A binder for this site has to cover an oily patch of leucine, isoleucine and methionine side chains while accommodating the acidic and basic groups around it. Burying hydrocarbon is generally favorable, but burying a charge without a partner is costly. The target is a response regulator from an unclassified Sphingopyxis, possibly just one domain of it, and the binder is a 66-residue miniprotein. All structures and binding effects here are inferred by computation, and none has been measured.

Target: MKRRILIIEDDPLIGLMLEELIEALGYASAGVVQRVETALDRVRVCDFDAVIIDVHLADGETSGPIAAALNAAAIPFLVSTGGFVKTPLPAWDGHPVLLKPFTRESLEAALENIGLTASQNSAATPADTASADQAPRSPAAG

Starting binder: QYYPFTDEEMLSRARQYFTMHMGRPMNEEDVAEFMRIVEENRPEKYSPREVLGLMQELVRRRRAAQ

Predicted structure:
Amino acid sequence: MKRRILIIEDDPLIGLMLEELIEALGYASAGVVQRVETALDRVRVCDFDAVIIDVHLADGETSGPIAAALNAAAIPFLVSTGGFVKTPLPAWDGHPVLLKPFTRESLEAALENIGLTASQNSAATPADTASADQAPRSPAAG
Amino acid sequence: QYYPFTDEEMLSRARQYFTMHMGRPMNEEDVAEFMRIVEENRPEKYSPREVLGLMQELVRRRRAAQ
């Protein structure tokens, strides 16, 4: 099963971009949450494996309370920021911080650093089973 | 100014998207091409998904030119 990542981001376009990117990396989206209150509700349910948190959210909110809740629940996360981090929060200690704009590679490495491994395509599929759904390009079986 | 995204806001997100997918920042030619795509497709309002489509189109054009 693909590991599920919750995205906490107040910009709906950036949220879509992140969903597209983590899916391309072999993870599943657990959704995009824009507000601190909603994010805290999701932490209580905890139906995901890791979180990508933006530093600043809507209406001047910051992600500090969310990071504190994630630490208390021992849920892995990484922090994303659009600029210089003038006031690092203690709640971020031990978690990767990515500066925007980041690359596919840097996001992938940060996710691996917090303990996630992208789902391998067909790694668990028996190699000697005929008629795998993604068969080779030629009907002449090889 | 009630568009969901101004041209400046769209370009800001496009720079992030481009770096994510192309591994390098947009140069002046990339910016000019993105703005052409914006002008060719300018709706009365932009939804986030429509802006994503414009950014995807720039990346598609650059990959086709490799």

The target presents Pro12, Leu13, Ile14, Leu16, Met17, Glu20 and Leu21 on a helix, with Asp11 just before it and the stretch from Lys100 to Arg104 alongside. The binder meets them with its first and third helices and its N-terminal loop. Changes always refer to the binder, and each candidate is built on and compared with the baseline, the best design so far.

Candidate 1 makes Gln16Met and Thr19Val in the first helix and is predicted to bind better. Met16 keeps the glutamine's contacts with the target's Lys100 and Pro101 and also reaches its Ile14 and Met17. Val19 stays against target Pro101 and adds Thr103. Both changes replace polar groups with nonpolar ones, which plausibly suits this oily surface, and both enter the baseline.

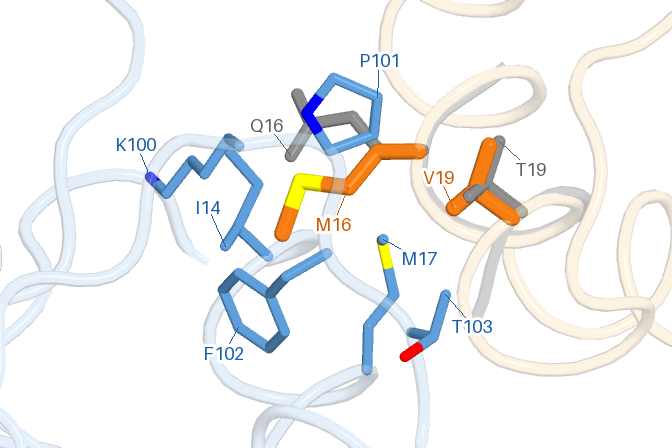
Gln16Met and Thr19Val near target Ile14, Met17 and Lys100 to Thr103, with old side chains gray, new ones orange and target residues blue. Only one of the repeated predictions is pictured each time, with dashes for its possible hydrogen bonds; the text counts only contacts that most of the models share.

Candidate 2, Met16Trp with Met20Phe, is computed to be unfavorable. Trp16 adds contact with the target's Leu18 and a hydrogen bond to its Phe102 backbone. At position 20, however, the ring trades target Met17 and Phe102 for Leu25, Thr103 and Leu107, and a backbone hydrogen bond to target Arg104 disappears. Two large rings may be more than this region comfortably holds.

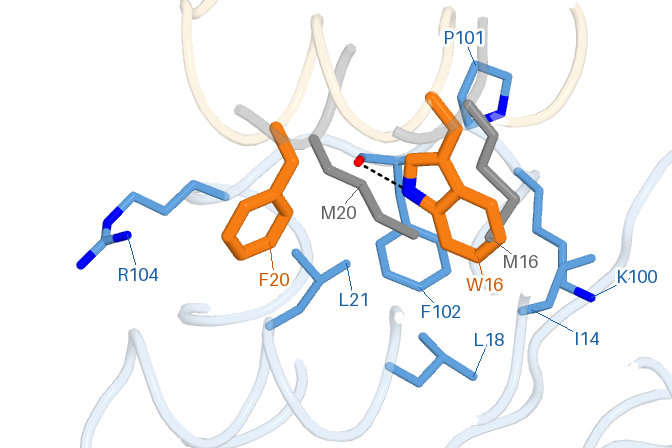
Met16Trp and Met20Phe with target Ile14, Leu18, Leu21, Lys100 to Phe102 and Arg104.

With Gln1Leu and Leu52Trp in candidate 3, the modelled interface deteriorates sharply. Position 1 has no lasting contact either way. In the third helix, Leu52 only grazes the target, whereas Trp52 rests against its Leu13 and Leu16 and hydrogen bonds to its Glu20. Binder Arg13 loses touch with target Met17, but the contacts do not explain so large a drop.

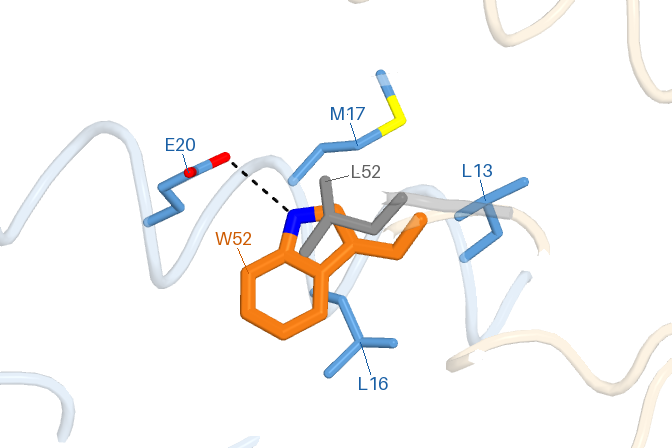
Leu52Trp with target Leu13, Leu16, Met17 and Glu20.

Candidate 4 combines Arg13Leu and Tyr17Asp and is predicted to bind far worse. No reliable bound arrangement emerges. In the baseline, binder Arg13 forms a salt bridge with target Asp11, while binder Tyr17 covers target Met17 and hydrogen bonds to Glu20. Leucine cannot supply that charge, and aspartate would probably repel the glutamate.

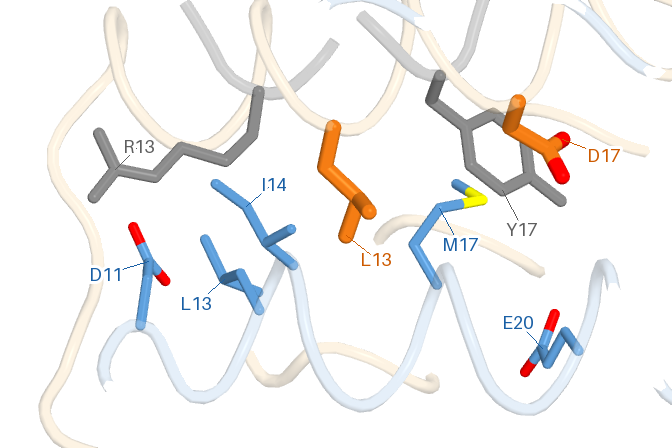
Arg13Leu and Tyr17Asp with target Asp11, Leu13, Ile14, Met17 and Glu20.

Gln1Tyr, Phe5Tyr and Tyr17Thr make candidate 5, which is far inferior by the score. Tyr1 stays clear of the target, and Tyr5 only brushes the target Leu13 that Phe5 lay against. Thr17 hardly reaches target Met17, and binder positions 17 and 21 both lose their hydrogen bonds to target Glu20. A new salt bridge from binder Arg49 to that glutamate apparently cannot compensate.

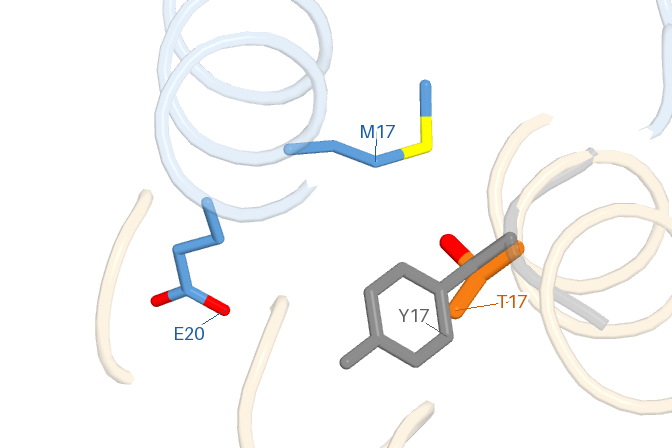
Tyr17Thr with target Met17 and Glu20.

Candidate 6 carries Tyr3Leu, Tyr17Trp and Val19Leu and is computed to be strongly unfavorable. Leu3 lets go of target Pro12, and Leu19 of target Thr103. Trp17 still covers the target's Met17 and Glu20, but neither it nor binder His21 now hydrogen bonds to the acid. An aromatic ring alone may be insufficient here, though the other losses could also matter.

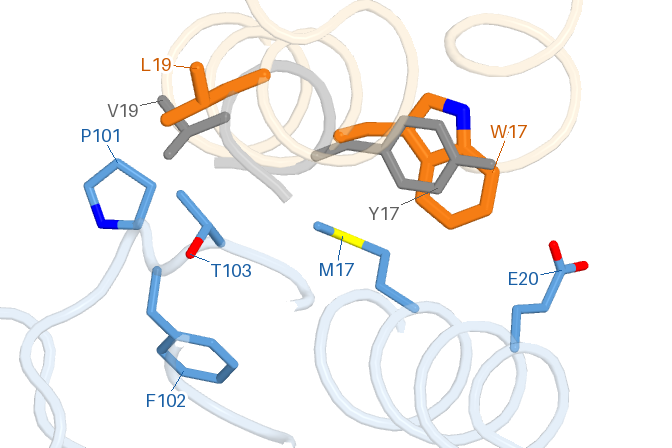
Val19Leu and Tyr17Trp with target Met17, Glu20 and Pro101 to Thr103.

In candidate 7, with Pro4Asn, Met16Ile and Gln56Arg, the modelled interface improves. Loop position 4 makes no regular contact, and Ile16 touches the methionine's former partners only lightly. In the third helix, Arg56 turns a hydrogen bond with target Glu20 into a salt bridge. That charge pairing is the likeliest source of the gain, although it is not tested alone. All three changes join the baseline.

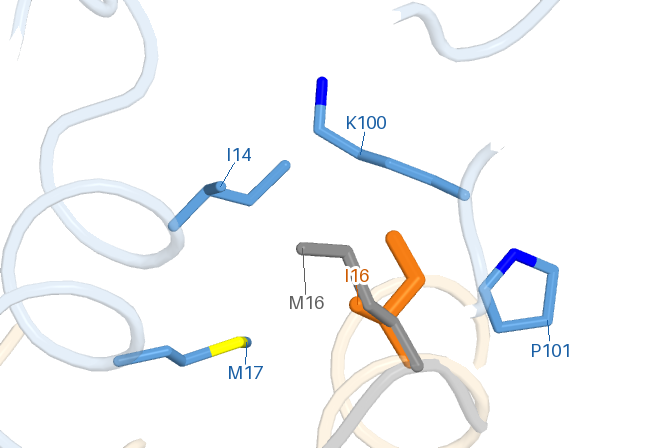
Met16Ile with target Ile14, Met17, Lys100 and Pro101.

Candidate 8 brings His21Asn, Asn27Asp and Met55Leu, and its predicted binding is essentially unchanged. Asn21 gives up the hydrogen bond to target Glu20, and loop position 27 stays off the interface. Leu55 keeps target Leu13 but loses Met17. These two lost contacts seem dispensable, and the baseline stands.

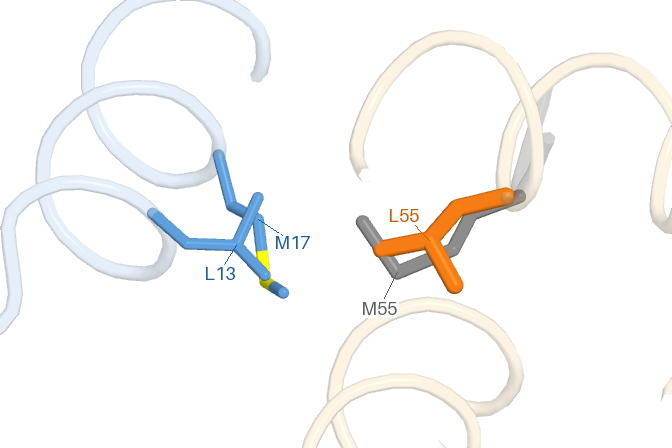
Met55Leu with target Leu13 and Met17.

For candidate 9, Arg13Tyr, Met20Tyr and Val51Trp, the prediction is much worse binding. Tyr13 offers target Asp11 a hydrogen bond in place of the salt bridge. Tyr20 adds target Met17 and Leu18 but loses the backbone bond to Arg104, while Trp51 meets only target Leu13, as valine did. The extra bulk apparently does not repay the lost polar interactions.

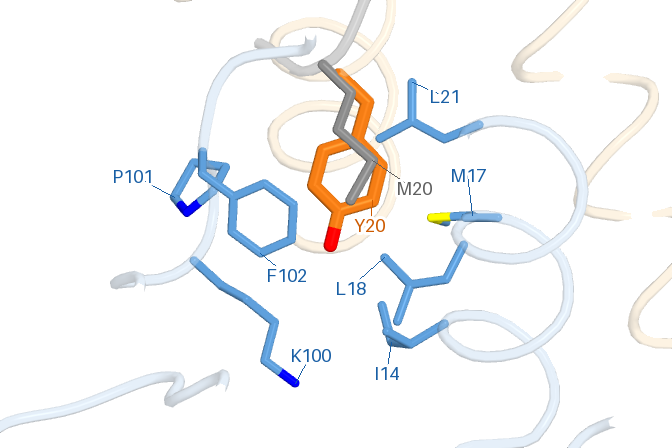
Met20Tyr with target Ile14, Met17, Leu18, Leu21 and Lys100 to Phe102.

Arg13Tyr, Tyr17His and Met55Leu together leave candidate 10 far inferior by the score. The binder cannot be placed with confidence. Since Met55Leu was tolerated in candidate 8, suspicion falls on the first two changes, which alter the partners of target Asp11 and Glu20 at once.

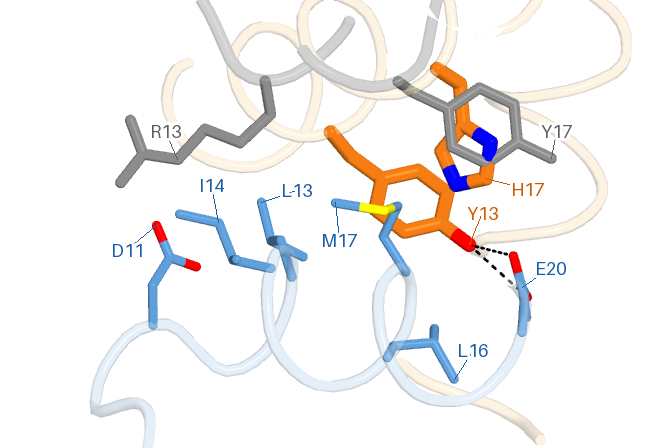
Arg13Tyr and Tyr17His with target Asp11, Leu13, Ile14, Leu16, Met17 and Glu20.

Candidate 11 has Tyr3Phe, Ile16Val and Met20Tyr, and the modelled interface deteriorates greatly. Phe3 retains target Pro12, and Val16 sits against target Met17 and Pro101. Tyr20 reaches toward target Thr103 and Leu107, and its backbone hydrogen bond moves from target Arg104 to Phe102. Binder Arg13 and Met55 both lose target Met17, suggesting that a ring at position 20 disturbs the wider fit.

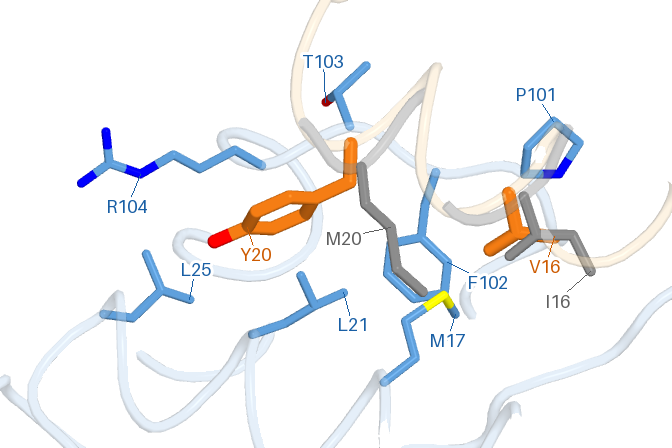
Met20Tyr and Ile16Val with target Met17, Leu21, Leu25 and Pro101 to Arg104.

Candidate 12 alters the third helix with Arg49Leu, Leu52Pro and Arg56Ile and is computed to be highly unfavorable. The model finds no dependable complex. Binder Arg49 had rested on target Leu16, and isoleucine cannot replace Arg56 in the salt bridge with target Glu20. Proline, lacking a backbone NH, may also break the helix.

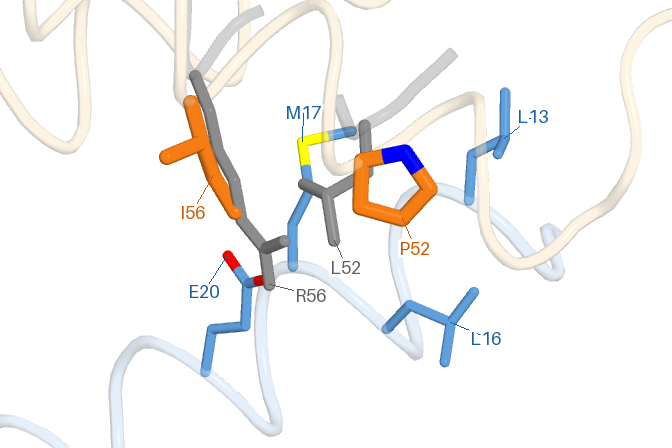
Leu52Pro and Arg56Ile with target Leu13, Leu16, Met17 and Glu20.

Candidate 13, with Phe5Tyr, His21Asn and Pro43Lys, is superior by the score. Tyr5 settles against target Leu13, where the baseline's Phe5 no longer held a regular contact. Asn21 again forgoes the hydrogen bond to target Glu20, and Lys43 lies in a loop without target contacts. The added cover for the leucine may help, though no change is isolated. This becomes the baseline.

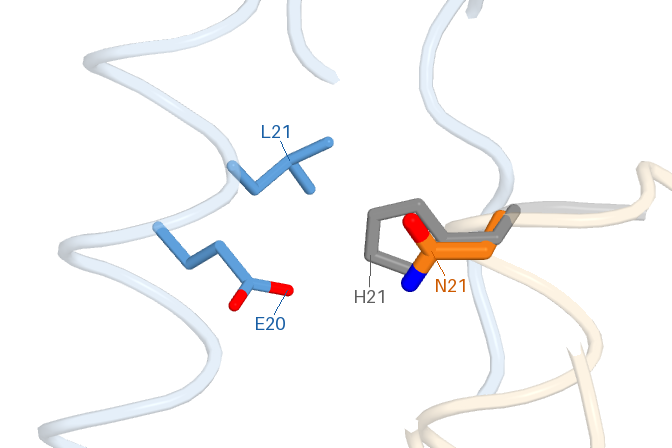
His21Asn with target Glu20 and Leu21.

Tyr17Phe, Pro48Phe and Arg49Gln give candidate 14, predicted to bind much worse. Phe17 keeps target Met17 but, without a hydroxyl, loses Glu20. At the start of the third helix, Phe48 holds target Pro12 but not Leu13, and Gln49 only skims target Leu16. Both helices lose contacts, so the hydroxyl cannot take all the blame.

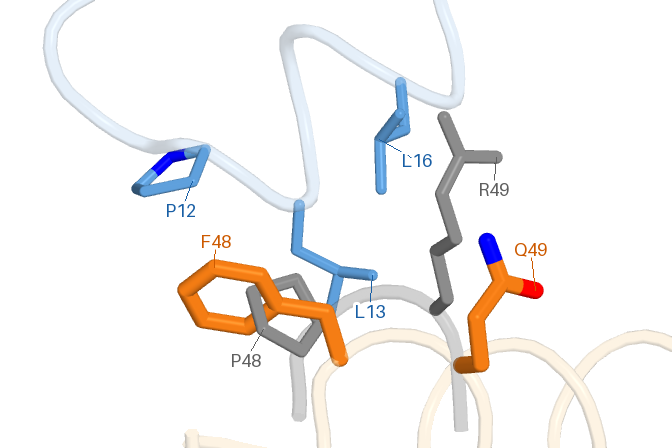
Pro48Phe and Arg49Gln with target Pro12, Leu13 and Leu16.

The modelled interface deteriorates markedly in candidate 15, which makes Tyr5Val, Arg13Phe and Tyr17Lys. Val5 no longer reaches target Leu13. Phe13 spreads over the nonpolar patch but cannot pair with the charge of target Asp11. Lys17 keeps target Met17 and forms a salt bridge with Glu20, which seems too little to offset the losses.

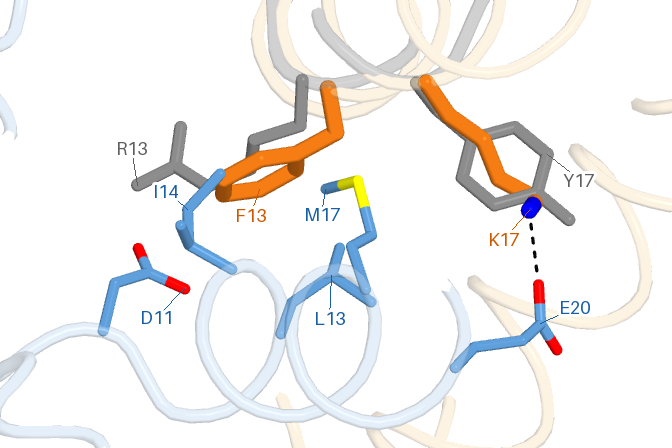
Arg13Phe and Tyr17Lys with target Asp11, Leu13, Ile14, Met17 and Glu20.

Candidate 16 pairs Tyr17Leu with Arg49Asn and is computed to be very unfavorable. The new leucine touches target Met17 but offers Glu20 nothing, and the short Asn49 scarcely reaches target Leu16. Binder Tyr5 and Arg13 also shed contacts. As in candidate 14, positions 17 and 49 change together, so their effects cannot be separated.

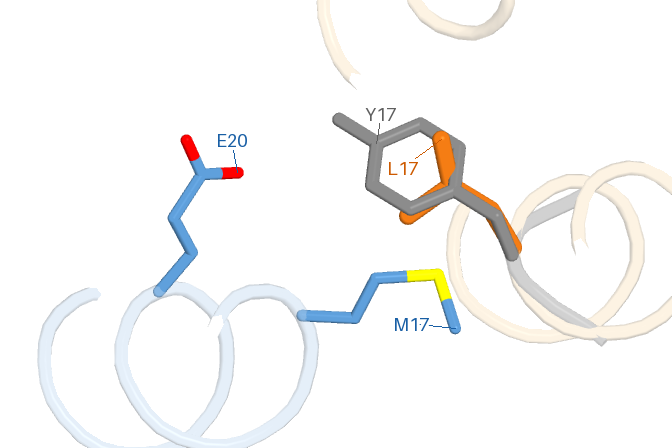
Tyr17Leu with target Met17 and Glu20.

With Arg13Leu, Val51Tyr and Met55Ile, candidate 17 is predicted to bind far worse. The binder's new leucine meets target Leu13 and Ile14, but the salt bridge to Asp11 is gone. Tyr51 gains no new partner, Ile55 withdraws to glancing contact, and binder Tyr5 and Pro48 lose target Leu13. These losses probably outweigh a new hydrogen bond from binder Asn21 to target Arg104.

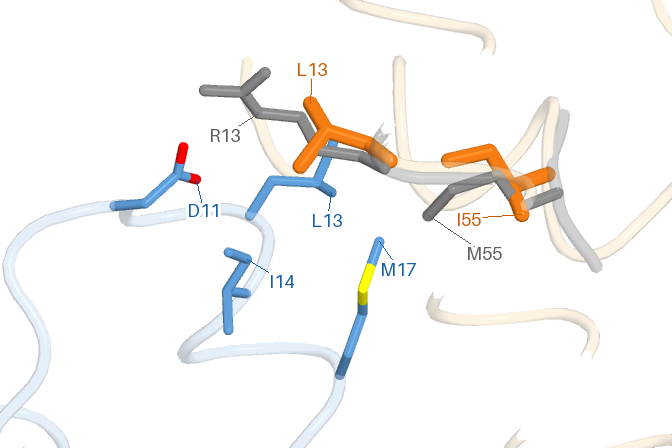
Arg13Leu and Met55Ile with target Asp11, Leu13, Ile14 and Met17.

Candidate 18, Tyr5Asp with Ile16Tyr, is greatly inferior by the score. Asp5 abandons target Leu13. Tyr16 presses more closely than isoleucine on the target's Ile14, Met17, Lys100 and Pro101, but the binder shifts, and its Tyr3, Arg13 and Val19 each lose a contact. The ring may act as a wedge, or the loop may have lost its hold.

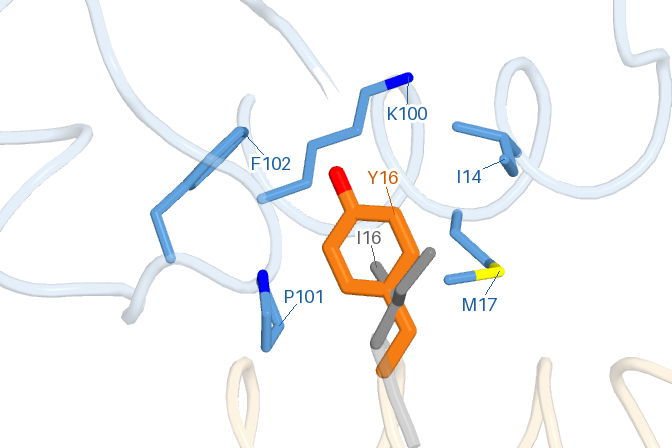
Ile16Tyr with target Ile14, Met17 and Lys100 to Phe102.

The best design overall is candidate 13, which has a confidently modelled interface and is predicted to bind far better than the start. It carries Pro4Asn, Phe5Tyr, Gln16Ile, Thr19Val, His21Asn, Pro43Lys and Gln56Arg.

Final binder: QYYNYTDEEMLSRARIYFVMNMGRPMNEEDVAEFMRIVEENRKEKYSPREVLGLMRELVRRRRAAQ

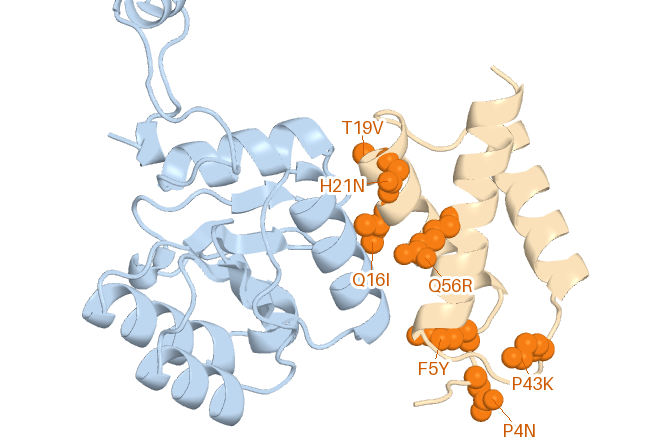
The final complex, with the target pale blue, the binder pale orange and side chains that differ from the start as orange spheres.

The predictions favor a binder that covers this target's nonpolar patch while pairing with both of its acids. Binder Arg13 supplies a salt bridge to target Asp11, while binder Arg56 and Tyr17 meet target Glu20 with a charge and a hydroxyl. Every candidate replacing one of these three fares far worse, though always alongside other changes.

For the nonpolar surface, the predictions favor moderate side chains in the binder's helices: isoleucine or methionine at 16, Val19 against target Pro101 to Thr103, and Met20 against target Leu21 and Phe102. Binder Pro48, Val51 and methionine or leucine at 55 surround target Leu13, the long Arg49 reaches target Leu16, and loop residues Tyr3 and Tyr5 cover target Pro12 and Leu13. They disfavor candidates with large rings at binder positions 16, 20, 48, 51 or 52, proline within the third helix, or an acid facing target Glu20, even where the change adds contacts.